# Antibody Fv variants against a DUF1636 protein

The target is a DUF1636 domain-containing protein from Rhodobacterales. Its site combines helical surfaces, rich in small and nonpolar residues, with acidic loops.

Target sequence: MSPAVVLHLCSTCDPSGFSGARDGLQAALSSAGIDAAVVAQPCMNACAAPVSLALQGAGRATYFFGGIDPEADLADIVATVKCYLASPEGWIEDATACGRLRHCLKGRIPALPRG

Starting Fv: VH: EVQLQESGPSLVKPSQTLSLTCSVTGDSITRGAWSWIRKFPGNKLEYMGYIRFTGETEYHPSLKSRISITRDTSKNQYYLQLNSVTTEDTATYYCARYTFEYWGQGTSVTVSS VL: DIVLTQSPATLSVTPGDSVSLSCRASQSVDSFLHWYQQKSHESPRLLIKYAKHRVSGIPSRFSGSGSGTDFTLSINSVETEDFGMYFCQQLLSKPLTFGGGTKLEIK

This is the structural model for those sequences.
């Protein structure tokens, strides 16, 4: 069964720190009861603004972030995922609860239209 | 293995500035976030603030007017400055990576005439 | 500021006893709660992260549970090296805060 959201964490921005960051983020999401998977994603944006993170889910918008510290921003990442999952079609209207991630946004793409 | 070690004076006079150094080995301070924490007599812990890999800082609101956290990435060190100290700043000071899995040994600082 | 209230303040036990230490938050911290052990003259040692995830190298007799406002650290069959201070810490809301601690001591 596909998770409600996939977090694409850049695996090439900081290769030596990736496993620790991925494991910590997955642990925090699991503890929060969130149906999410954190997956490796090489080369999302040539690491011009490391670390890159993207959110994607079926029927939901796609979000791209840069300048993420996946350890220090971990609570804000989880809060952002909650907002995303609670928002119609993943489109977050009020990003106040997202904390620092609202300042890390690089772009977003609306969910594909339903036929 | 990540290791952190605090250094600095053990005695500071009231109204002076407390200055501590955290030397980091086994990881680069150009990644993650790096914290200062203190423990008062009586076993009360206080999170003081951090410096991010970007150089951006965030401080405990009660300390914001007198705290400064800085770094020197070429030495892989980061620093605490606490201005205008009083005897109430007497504590053991720890540096720690923000994930809190790695802490220094702690350095005891007494503020006294 | 989120206040973390730990109870009891002191817990006197015999090695081999099983114990539970409580941490209660003044408002929900979801699962953003860590547990630490600190022995005399040592730095804090992270035991449990995010309420229930035991850190690598921590003995299996330590476990964490709870979410929201009520959290428990359990030690199954206390060993002599377990005596010392235990702190909880919340990491959801700035400023980050610690509980006042529970002293685990030999009876």
């Amino acid at each position: 069964m596909s998770p409600a959201v996939v977090l694409h964490l850049c695996s090439t921005c900081d290769p030596s720190g990736f496993s620790g960051a991925r494991d910590g983020l997955q642990a925090a999401l699991s503890s929060a009861g969130i149906d999410a998977a954190v997956v490796a994603q090489p080369c999302m944006n040539a690491c011009a603004a490391p670390v890159s993170l993207a959110l994607q889910g079926a029927g939901r918008a796609t979000y791209f972030f840069g300048g993420i510290d996946p350890e220090a921003d971990l609570a804000d990442i989880v809060a952002t995922v909650k907002c995303y999952l609670a928002s119609p079609e993943g489109w977050i209207e009020d990003a106040t609860a997202c904390g620092r991630l609202r300042h890390c946004l690089k772009g977003r793409i609306p969910a594909l239209p339903r036929g | 293995e990540v290791q952190l070690q605090e250094s600095g004076p053990s005695l500071v006079k009231p109204s002076q500035t407390l200055s501590l150094t955290c030397s980091v080995t086994g990881d680069s301070i150009t990644r993650g976030a790096w914290s200062w924490i203190r423990k008062f007599p009586g076993n009360k812990l206080e999170y003081m603030g951090y410096i991010r890999f970007t150089g951006e800082t965030e401080y405990h609101p009660s300390l914001k007017s007198r705290i400064s956290i800085t770094r020197d990435t070429s030495k892989n060190q980061y620093y605490l400055q606490l201005n205008s100290v009083t005897t109430e700043d007497t504590a053991t000071y720890y540096c720690a990576r923000y994930t809190f899995e790695y802490w220094g040994q702690g350095t005891s600082v007494t503020v006294s005439s | 500021d989120i206040v973390l209230t730990q109870s009891p303040a002191t817990l006197s036990v015999t090695p081999g006893d099983s114990v539970s230490l409580s941490c209660r938050a003044s408002q929900s911290v979801d699962s953003f709660l860590h547990w630490y052990q600190q022995k005399s003259h040592e730095s804090p040692r992270l035991l449990i992260k995010y309420a229930k995830h035991r850190v690598s190298g921590i003995p299996s007799r330590f476990s964490g549970s709870g979410s929201g406002t009520d959290f428990t650290l359990s030690i199954n069959s206390v060993e002599t090296e377990d005596f010392g201070m235990y702190f909880c810490q919340q990491l959801l809301s700035k400023p980050l805060t610690f509980g006042g601690g529970t002293k685990l001591e030999i009876k």

HC and LC denote the binder's heavy and light chains, each numbered sequentially. All structures here are modeled, so every binding effect is a prediction rather than a measurement.

The starting HC faces target Asp14, the Asp69–Asp73 loop and Arg100. The LC lies against the helices carrying target Ala27–Ser31 and Leu74–Lys82. Each variant is built on the current lead, initially this Fv, and compared with it.

## HC G32N, R97L; LC S31E, Y50R

HC Gly32 grazes target Asp69, and HC Arg97 forms a salt bridge with target Glu71. LC Ser31 and Tyr50 both hydrogen-bond with target Ser31, and the tyrosine also covers target Ala28 and Leu74.

According to the prediction, this variant binds far worse, and it is dropped. No reliable pose emerges. Removing a salt bridge while putting charges against an uncharged surface could explain this.

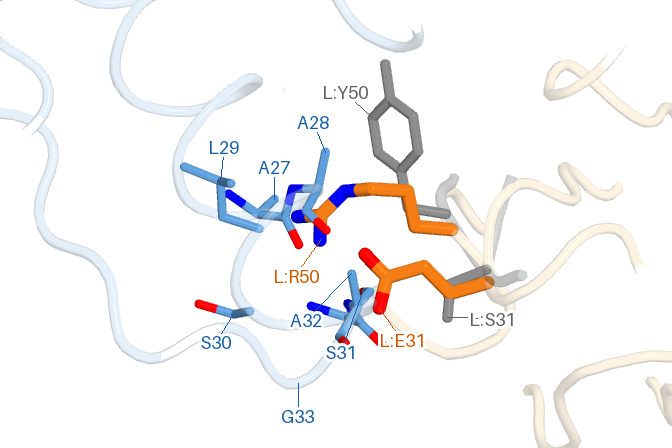
LC Y50R and S31E overlaid on the lead's pose near target Ala27–Gly33, with old side chains gray, new ones orange and target residues blue. Dashes in these pictures mark polar contacts in a single prediction; the text counts only contacts that most of the models share.

## HC R31F, R52K

HC Arg31 pairs with target Asp14. HC Arg52 pairs with target Asp73 while resting against the like-charged target Arg100.

One would expect this variant to bind more weakly, so the lead stays. HC Phe31 touches target Asp14, Gly17, Ala21 and Pro70, and HC Lys52 meets target Asp69 and Ala72. Both salt bridges disappear, as does one between HC Glu56 and target Arg100. The added packing apparently cannot compensate.

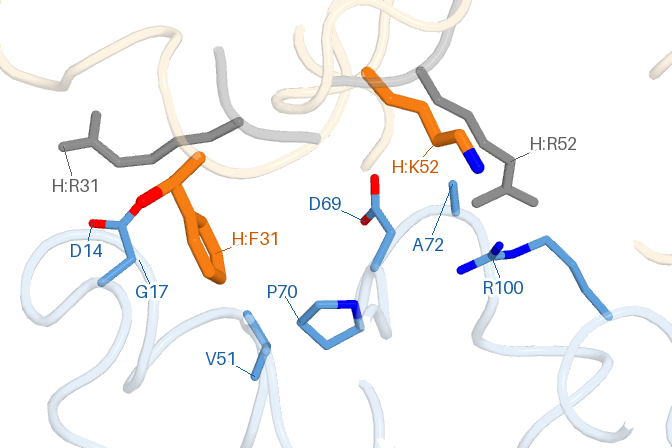
HC R31F and R52K with target Asp14, Gly17, Asp69, Pro70, Ala72 and Arg100.

## HC F53R, R97Y

HC Phe53 rests against target Asp69, and HC Arg97 pairs with target Glu71.

The variant is predicted to bind about equally and is not adopted. HC Arg53 gains a salt bridge to target Asp14, HC Tyr97 hydrogen-bonds to target Glu71, and HC Glu56 loses its pairing with target Arg100. Gains and losses may cancel.

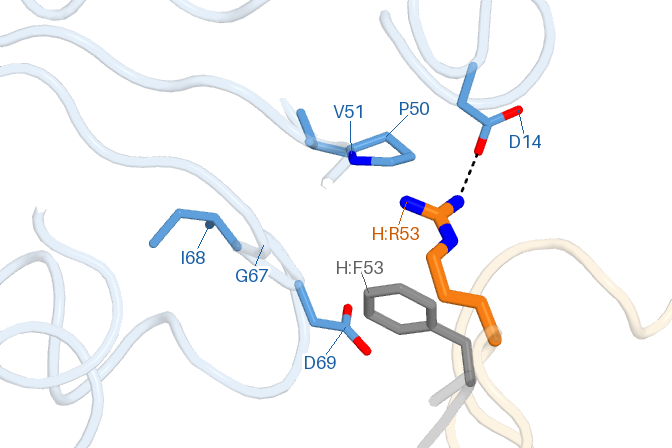
HC F53R with target Asp14, Pro50 and Gly67–Asp69.

## HC Y98K; LC S31N, F32Y, L92N

HC Tyr98 lies against target Glu71 and Ala72, and LC Ser31 hydrogen-bonds to target Ser31. LC Phe32 covers the hydrophobic patch of target Leu74, Ala75 and Val78, whose alanine LC Leu92 grazes.

With these swaps, the binder is predicted to bind far more loosely, and they are discarded. Its placement is uncertain. Polar groups at nonpolar contacts are a plausible cost, though no swap can be singled out.

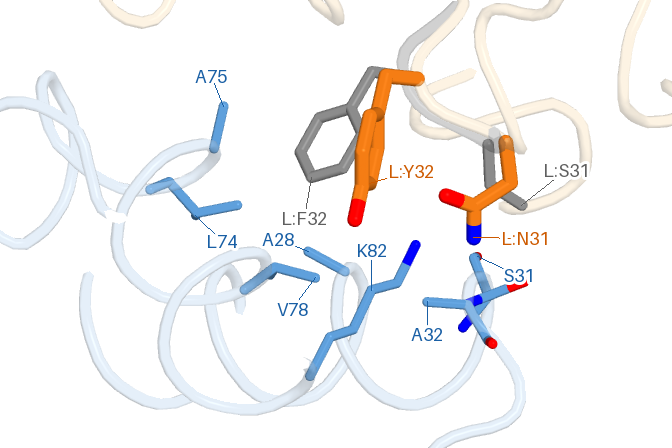
LC F32Y and S31N overlaid on the lead's pose near target Ser31, Leu74, Ala75 and Val78.

## HC R52K; LC F32I

HC Arg52 pairs with target Asp73, and LC Phe32 covers the target's Leu74 patch.

These swaps lower predicted affinity sharply and are set aside. No trustworthy pose remains. R52K is less damaging alongside R31F, which casts suspicion on F32I: branched isoleucine may be a poor substitute for a flat ring.

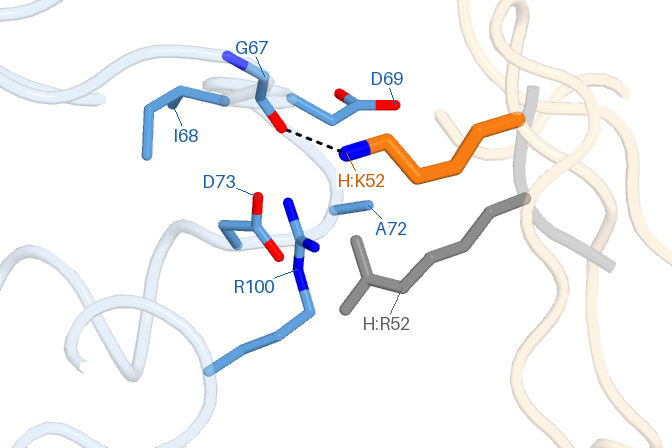
HC R52K with target Asp69, Ala72, Asp73 and Arg100.

## HC G32N, Y98W; LC F32T, L92I

HC Gly32 and Tyr98 sit along the target's Asp69–Ala72 stretch. LC Phe32 covers the hydrophobic patch, with LC Leu92 at its edge.

The prediction has this variant binding far worse, so the lead is unchanged. The complex cannot be modeled convincingly. Threonine likely leaves the patch underfilled, while the larger HC residues may crowd the loop.

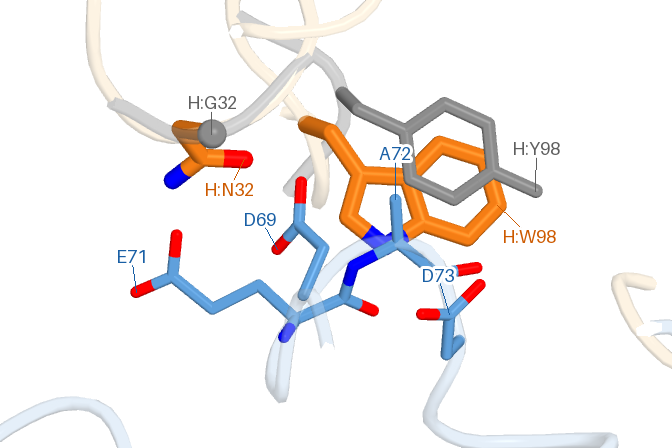
HC Y98W and G32N overlaid on the lead's pose near target Asp69 and Glu71–Asp73.

## HC G32N, A33H, T99E; LC F32M

HC Gly32 and Ala33 skim the target's acidic loop, and HC Thr99 touches its Glu71. LC Phe32 meets target Leu74, Ala75 and Val78.

Much weaker binding is expected, and none of these swaps is kept. There is no dependable pose to inspect. A glutamate beside target Glu71 could be repelled, and flexible methionine may cover the patch poorly.

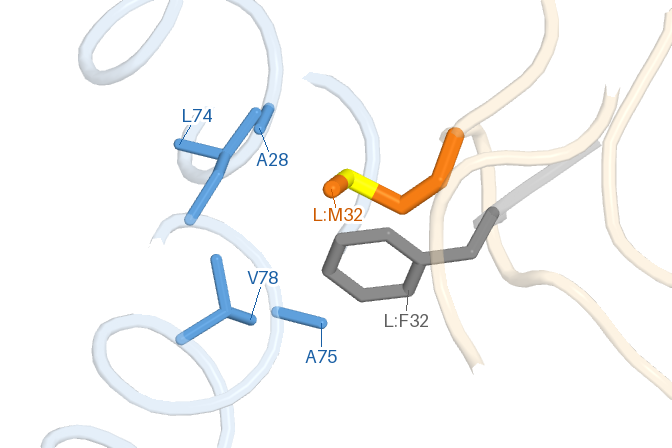
LC F32M with target Ala28, Leu74, Ala75 and Val78.

## HC R31K; LC F32L, Y50R, L91I

HC Arg31 pairs with target Asp14. LC Phe32 and Tyr50 both contact target Leu74, and LC Leu91 brushes target Ala75.

This variant is computed to bind far worse and is dropped. Its binding mode is unresolved. Although three swaps are conservative by charge and polarity, both rings around target Leu74 are gone, which may undo the fit.

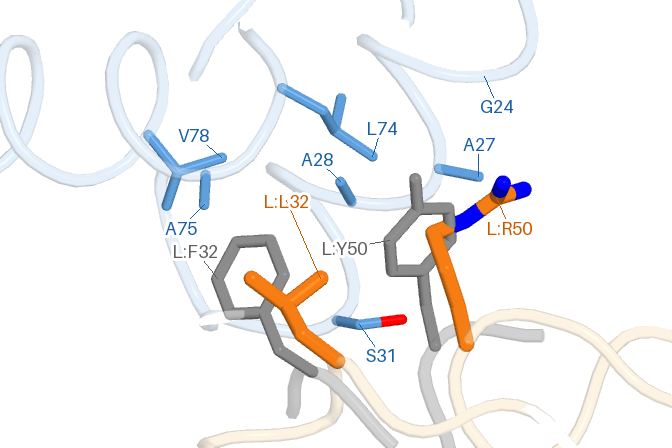
LC Y50R and F32L with target Ala27, Ala28, Ser31, Leu74, Ala75 and Val78.

## HC R52Q, Y98W

HC Arg52 pairs with target Asp73, and HC Tyr98 contacts neighboring target Glu71 and Ala72.

Once these swaps are made, modeled binding is far looser, so the lead stands. No credible pose results, even with the LC intact. Glutamine cannot form the salt bridge, and tryptophan may be too bulky, but their effects cannot be separated.

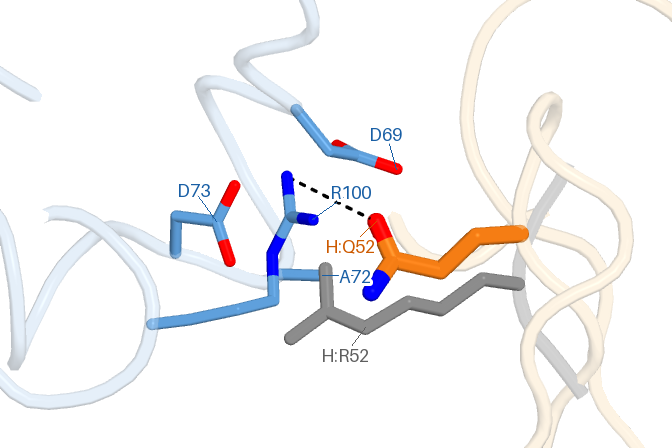
HC R52Q with target Asp69, Ala72, Asp73 and Arg100.

## LC S31V

LC Ser31, in CDR-L1, touches target Ser31 and hydrogen-bonds to its backbone.

This swap raises predicted affinity, and the variant becomes the current lead. LC Val31 nestles against target Ser31 and Ala32. LC Lys52 now hydrogen-bonds to the target Ser31 backbone, and LC Tyr50 gains contact with target Ala27. Valine seems to add nonpolar contact while a neighbor takes over the polar role.

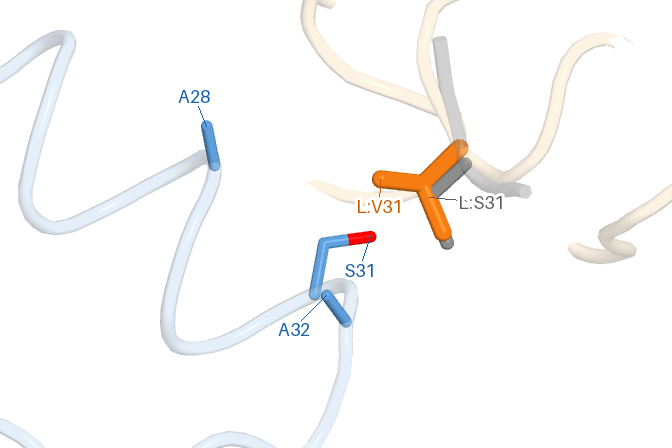
LC S31V with target Ala28, Ser31 and Ala32.

## HC T30A, T99S

HC Thr30, in CDR-H1, has no lasting target contact. HC Thr99, in CDR-H3, touches target Glu71.

This variant is predicted to bind better than the current lead, and both swaps carry forward. HC Ala30 stays clear of the target, and HC Ser99 keeps the Glu71 contact. HC Arg31 gains contact with target Pro50 but loses its salt bridge to target Asp14. These contacts do not clearly explain the improvement.

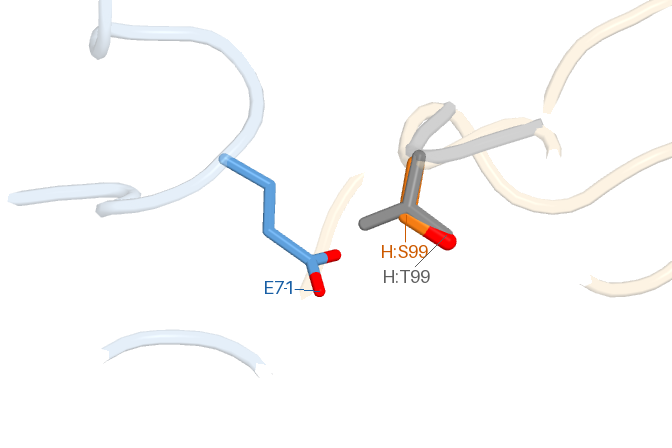
HC T99S with target Glu71.

## HC R31E, R97K, S99V; LC F32I

HC Arg31 lies against target Asp14 and Pro50, while HC Arg97 and Ser99 engage target Glu71. LC Phe32 covers the hydrophobic patch.

One would expect far weaker binding than the current lead's, and the variant is discarded. No pose is well supported. Glutamate near target Asp14 invites repulsion, and the LC again loses its ring on the patch.

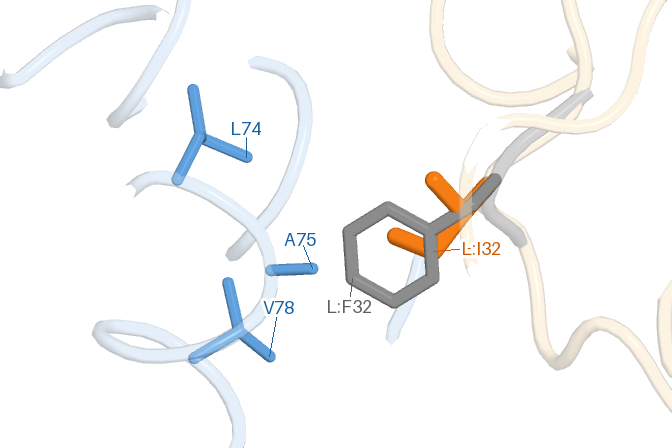
LC F32I overlaid on the lead's pose near target Leu74, Ala75 and Val78.

## HC G26V, I29V, E101R; LC V55E

HC Gly26 and Ile29 lie in CDR-H1, HC Glu101 in CDR-H3 and LC Val55 in CDR-L2. None contacts the target consistently.

The variant is expected to bind better and becomes the current lead. HC Val26 grazes target Ser16, and HC Arg101 brushes target Gly20 and Asp23. LC Glu55 also sits near target Asp23, a potentially unfavorable pairing.

Elsewhere, HC Arg31 hydrogen-bonds to the target Cys13 backbone, HC Phe53 reaches target Pro50, and HC Arg97 adds a salt bridge to target Asp14. The benefit may come indirectly from how the loops settle, with no single swap earning the credit.

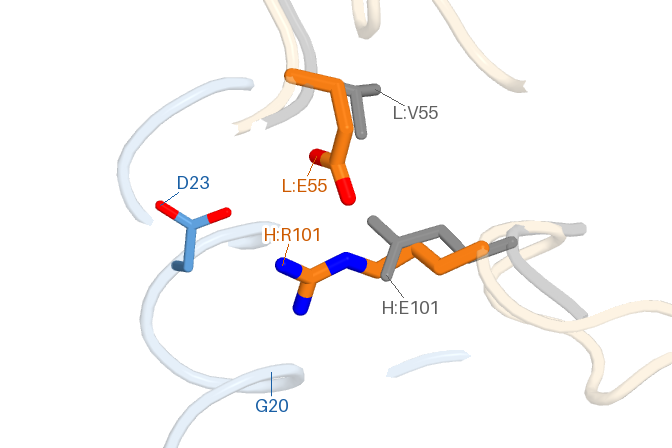
HC E101R and LC V55E with target Gly20 and Asp23.

## LC V31G, K52S

LC Val31 contacts target Ser31 and Ala32. LC Lys52 lies against target Ser31 and hydrogen-bonds to its backbone.

With these swaps, binding is predicted to loosen, so the lead stays. Both new residues only skim target Ser31, and LC Lys49 and His53 lose interactions with target Ala27. The shorter residues apparently leave this helix less well held.

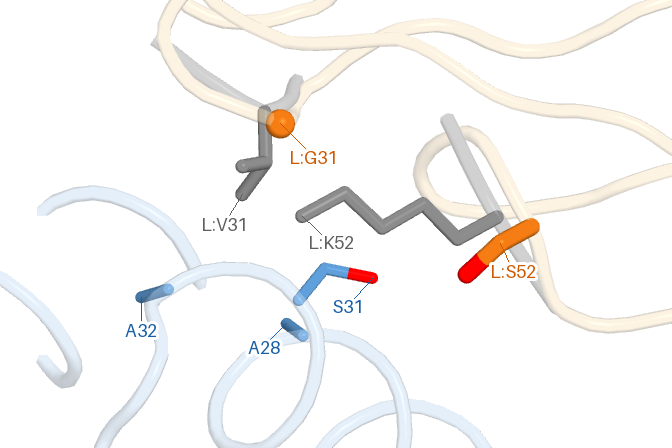
LC V31G and K52S with target Ala28, Ser31 and Ala32.

## LC F32W

LC Phe32 spans target Leu74, Ala75 and Val78.

This swap greatly lowers predicted affinity and is not kept. LC Trp32 retains those contacts and adds target Ala28. However, LC Val31 loses target Ala32, LC Lys49 loses target Ala27, and LC Lys52 loses its backbone hydrogen bond. The larger ring may push its neighbors off the helix, suggesting that a close match in shape matters more than extra hydrophobic area.

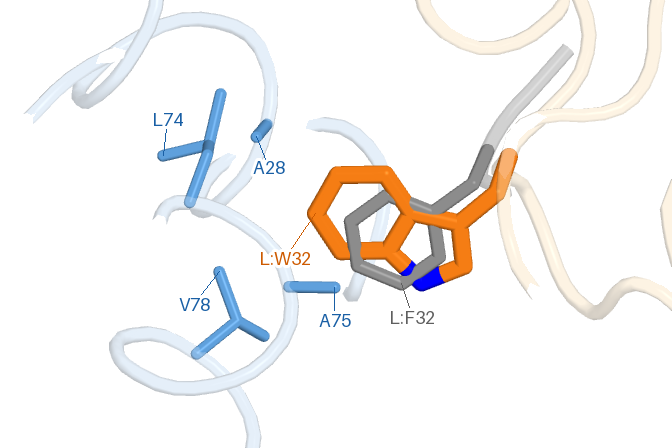
LC F32W with target Ala28, Leu74, Ala75 and Val78.

## LC V31A, K52A

LC Val31 and Lys52 both engage target Ser31, and the valine extends to target Ala32.

The prediction has this variant binding worse, and it is dropped. LC Ala31 touches only target Ser31, while LC Ala52 makes no stable contact. HC Arg31 trades its target Cys13 hydrogen bond for a salt bridge to target Asp14. As with glycine and serine, reduced coverage of the helix is the likely cost.

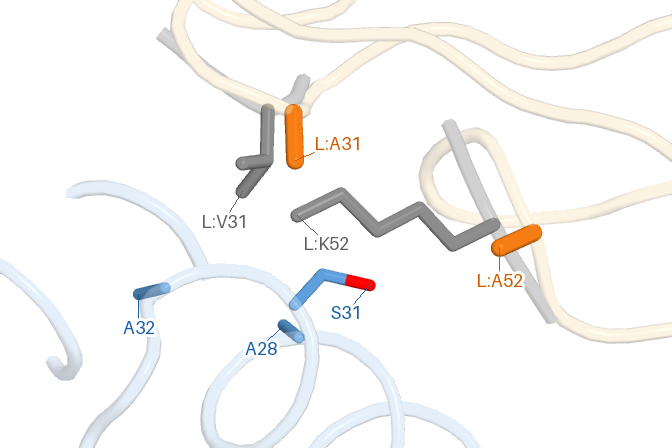
LC V31A and K52A with target Ala28, Ser31 and Ala32.

## What this target wants

The best design carries HC G26V, I29V, T30A, T99S and E101R with LC S31V and V55E. It is predicted to bind far better than the starting Fv, with a confidently modeled interface.

Final Fv: VH: EVQLQESGPSLVKPSQTLSLTCSVTVDSVARGAWSWIRKFPGNKLEYMGYIRFTGETEYHPSLKSRISITRDTSKNQYYLQLNSVTTEDTATYYCARYSFRYWGQGTSVTVSS VL: DIVLTQSPATLSVTPGDSVSLSCRASQSVDVFLHWYQQKSHESPRLLIKYAKHRESGIPSRFSGSGSGTDFTLSINSVETEDFGMYFCQQLLSKPLTFGGGTKLEIK

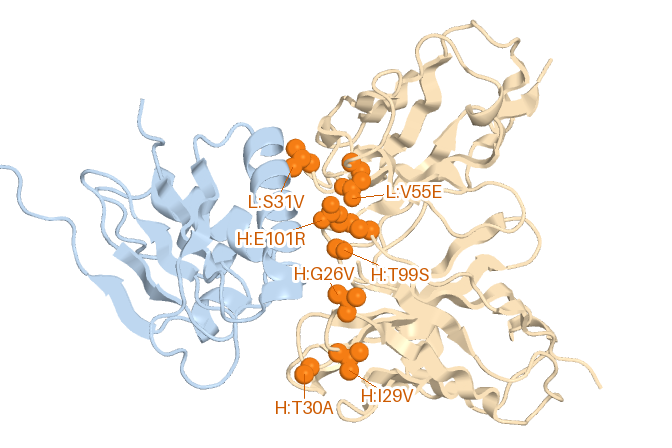
The whole final complex, with the target pale blue, the binder pale orange and side chains that differ from the start as orange spheres.

On the helices, the predictions favor phenylalanine at LC position 32 against target Leu74, Ala75 and Val78. Every variant replacing it is predicted to fare far worse, although only tryptophan is tested alone. Valine at LC 31 is the one improvement isolated by a single swap. The favored arrangement also retains LC Tyr50, Lys52 and His53 for packing and hydrogen bonds along target Ala27–Ser31, flanked by salt bridges from LC Lys49 to target Asp23 and LC Asp30 to target Lys82.

At the acidic loops, the predictions favor HC Arg31 near target Cys13 and Asp14, HC Arg52 opposite target Asp73, and HC Arg97 between target Asp14 and Glu71. The last may be negotiable, since tyrosine is tolerated alongside F53R. HC Phe53 and Tyr98 supply aromatic packing, with a small residue at HC 99.

The predictions argue against resizing LC Phe32, trimming LC positions 31 and 52 together, or adding acids opposite target Asp14 and Glu71, though that last caution rests on combined swaps. They favor keeping the aromatic contacts intact and making changes around the rim.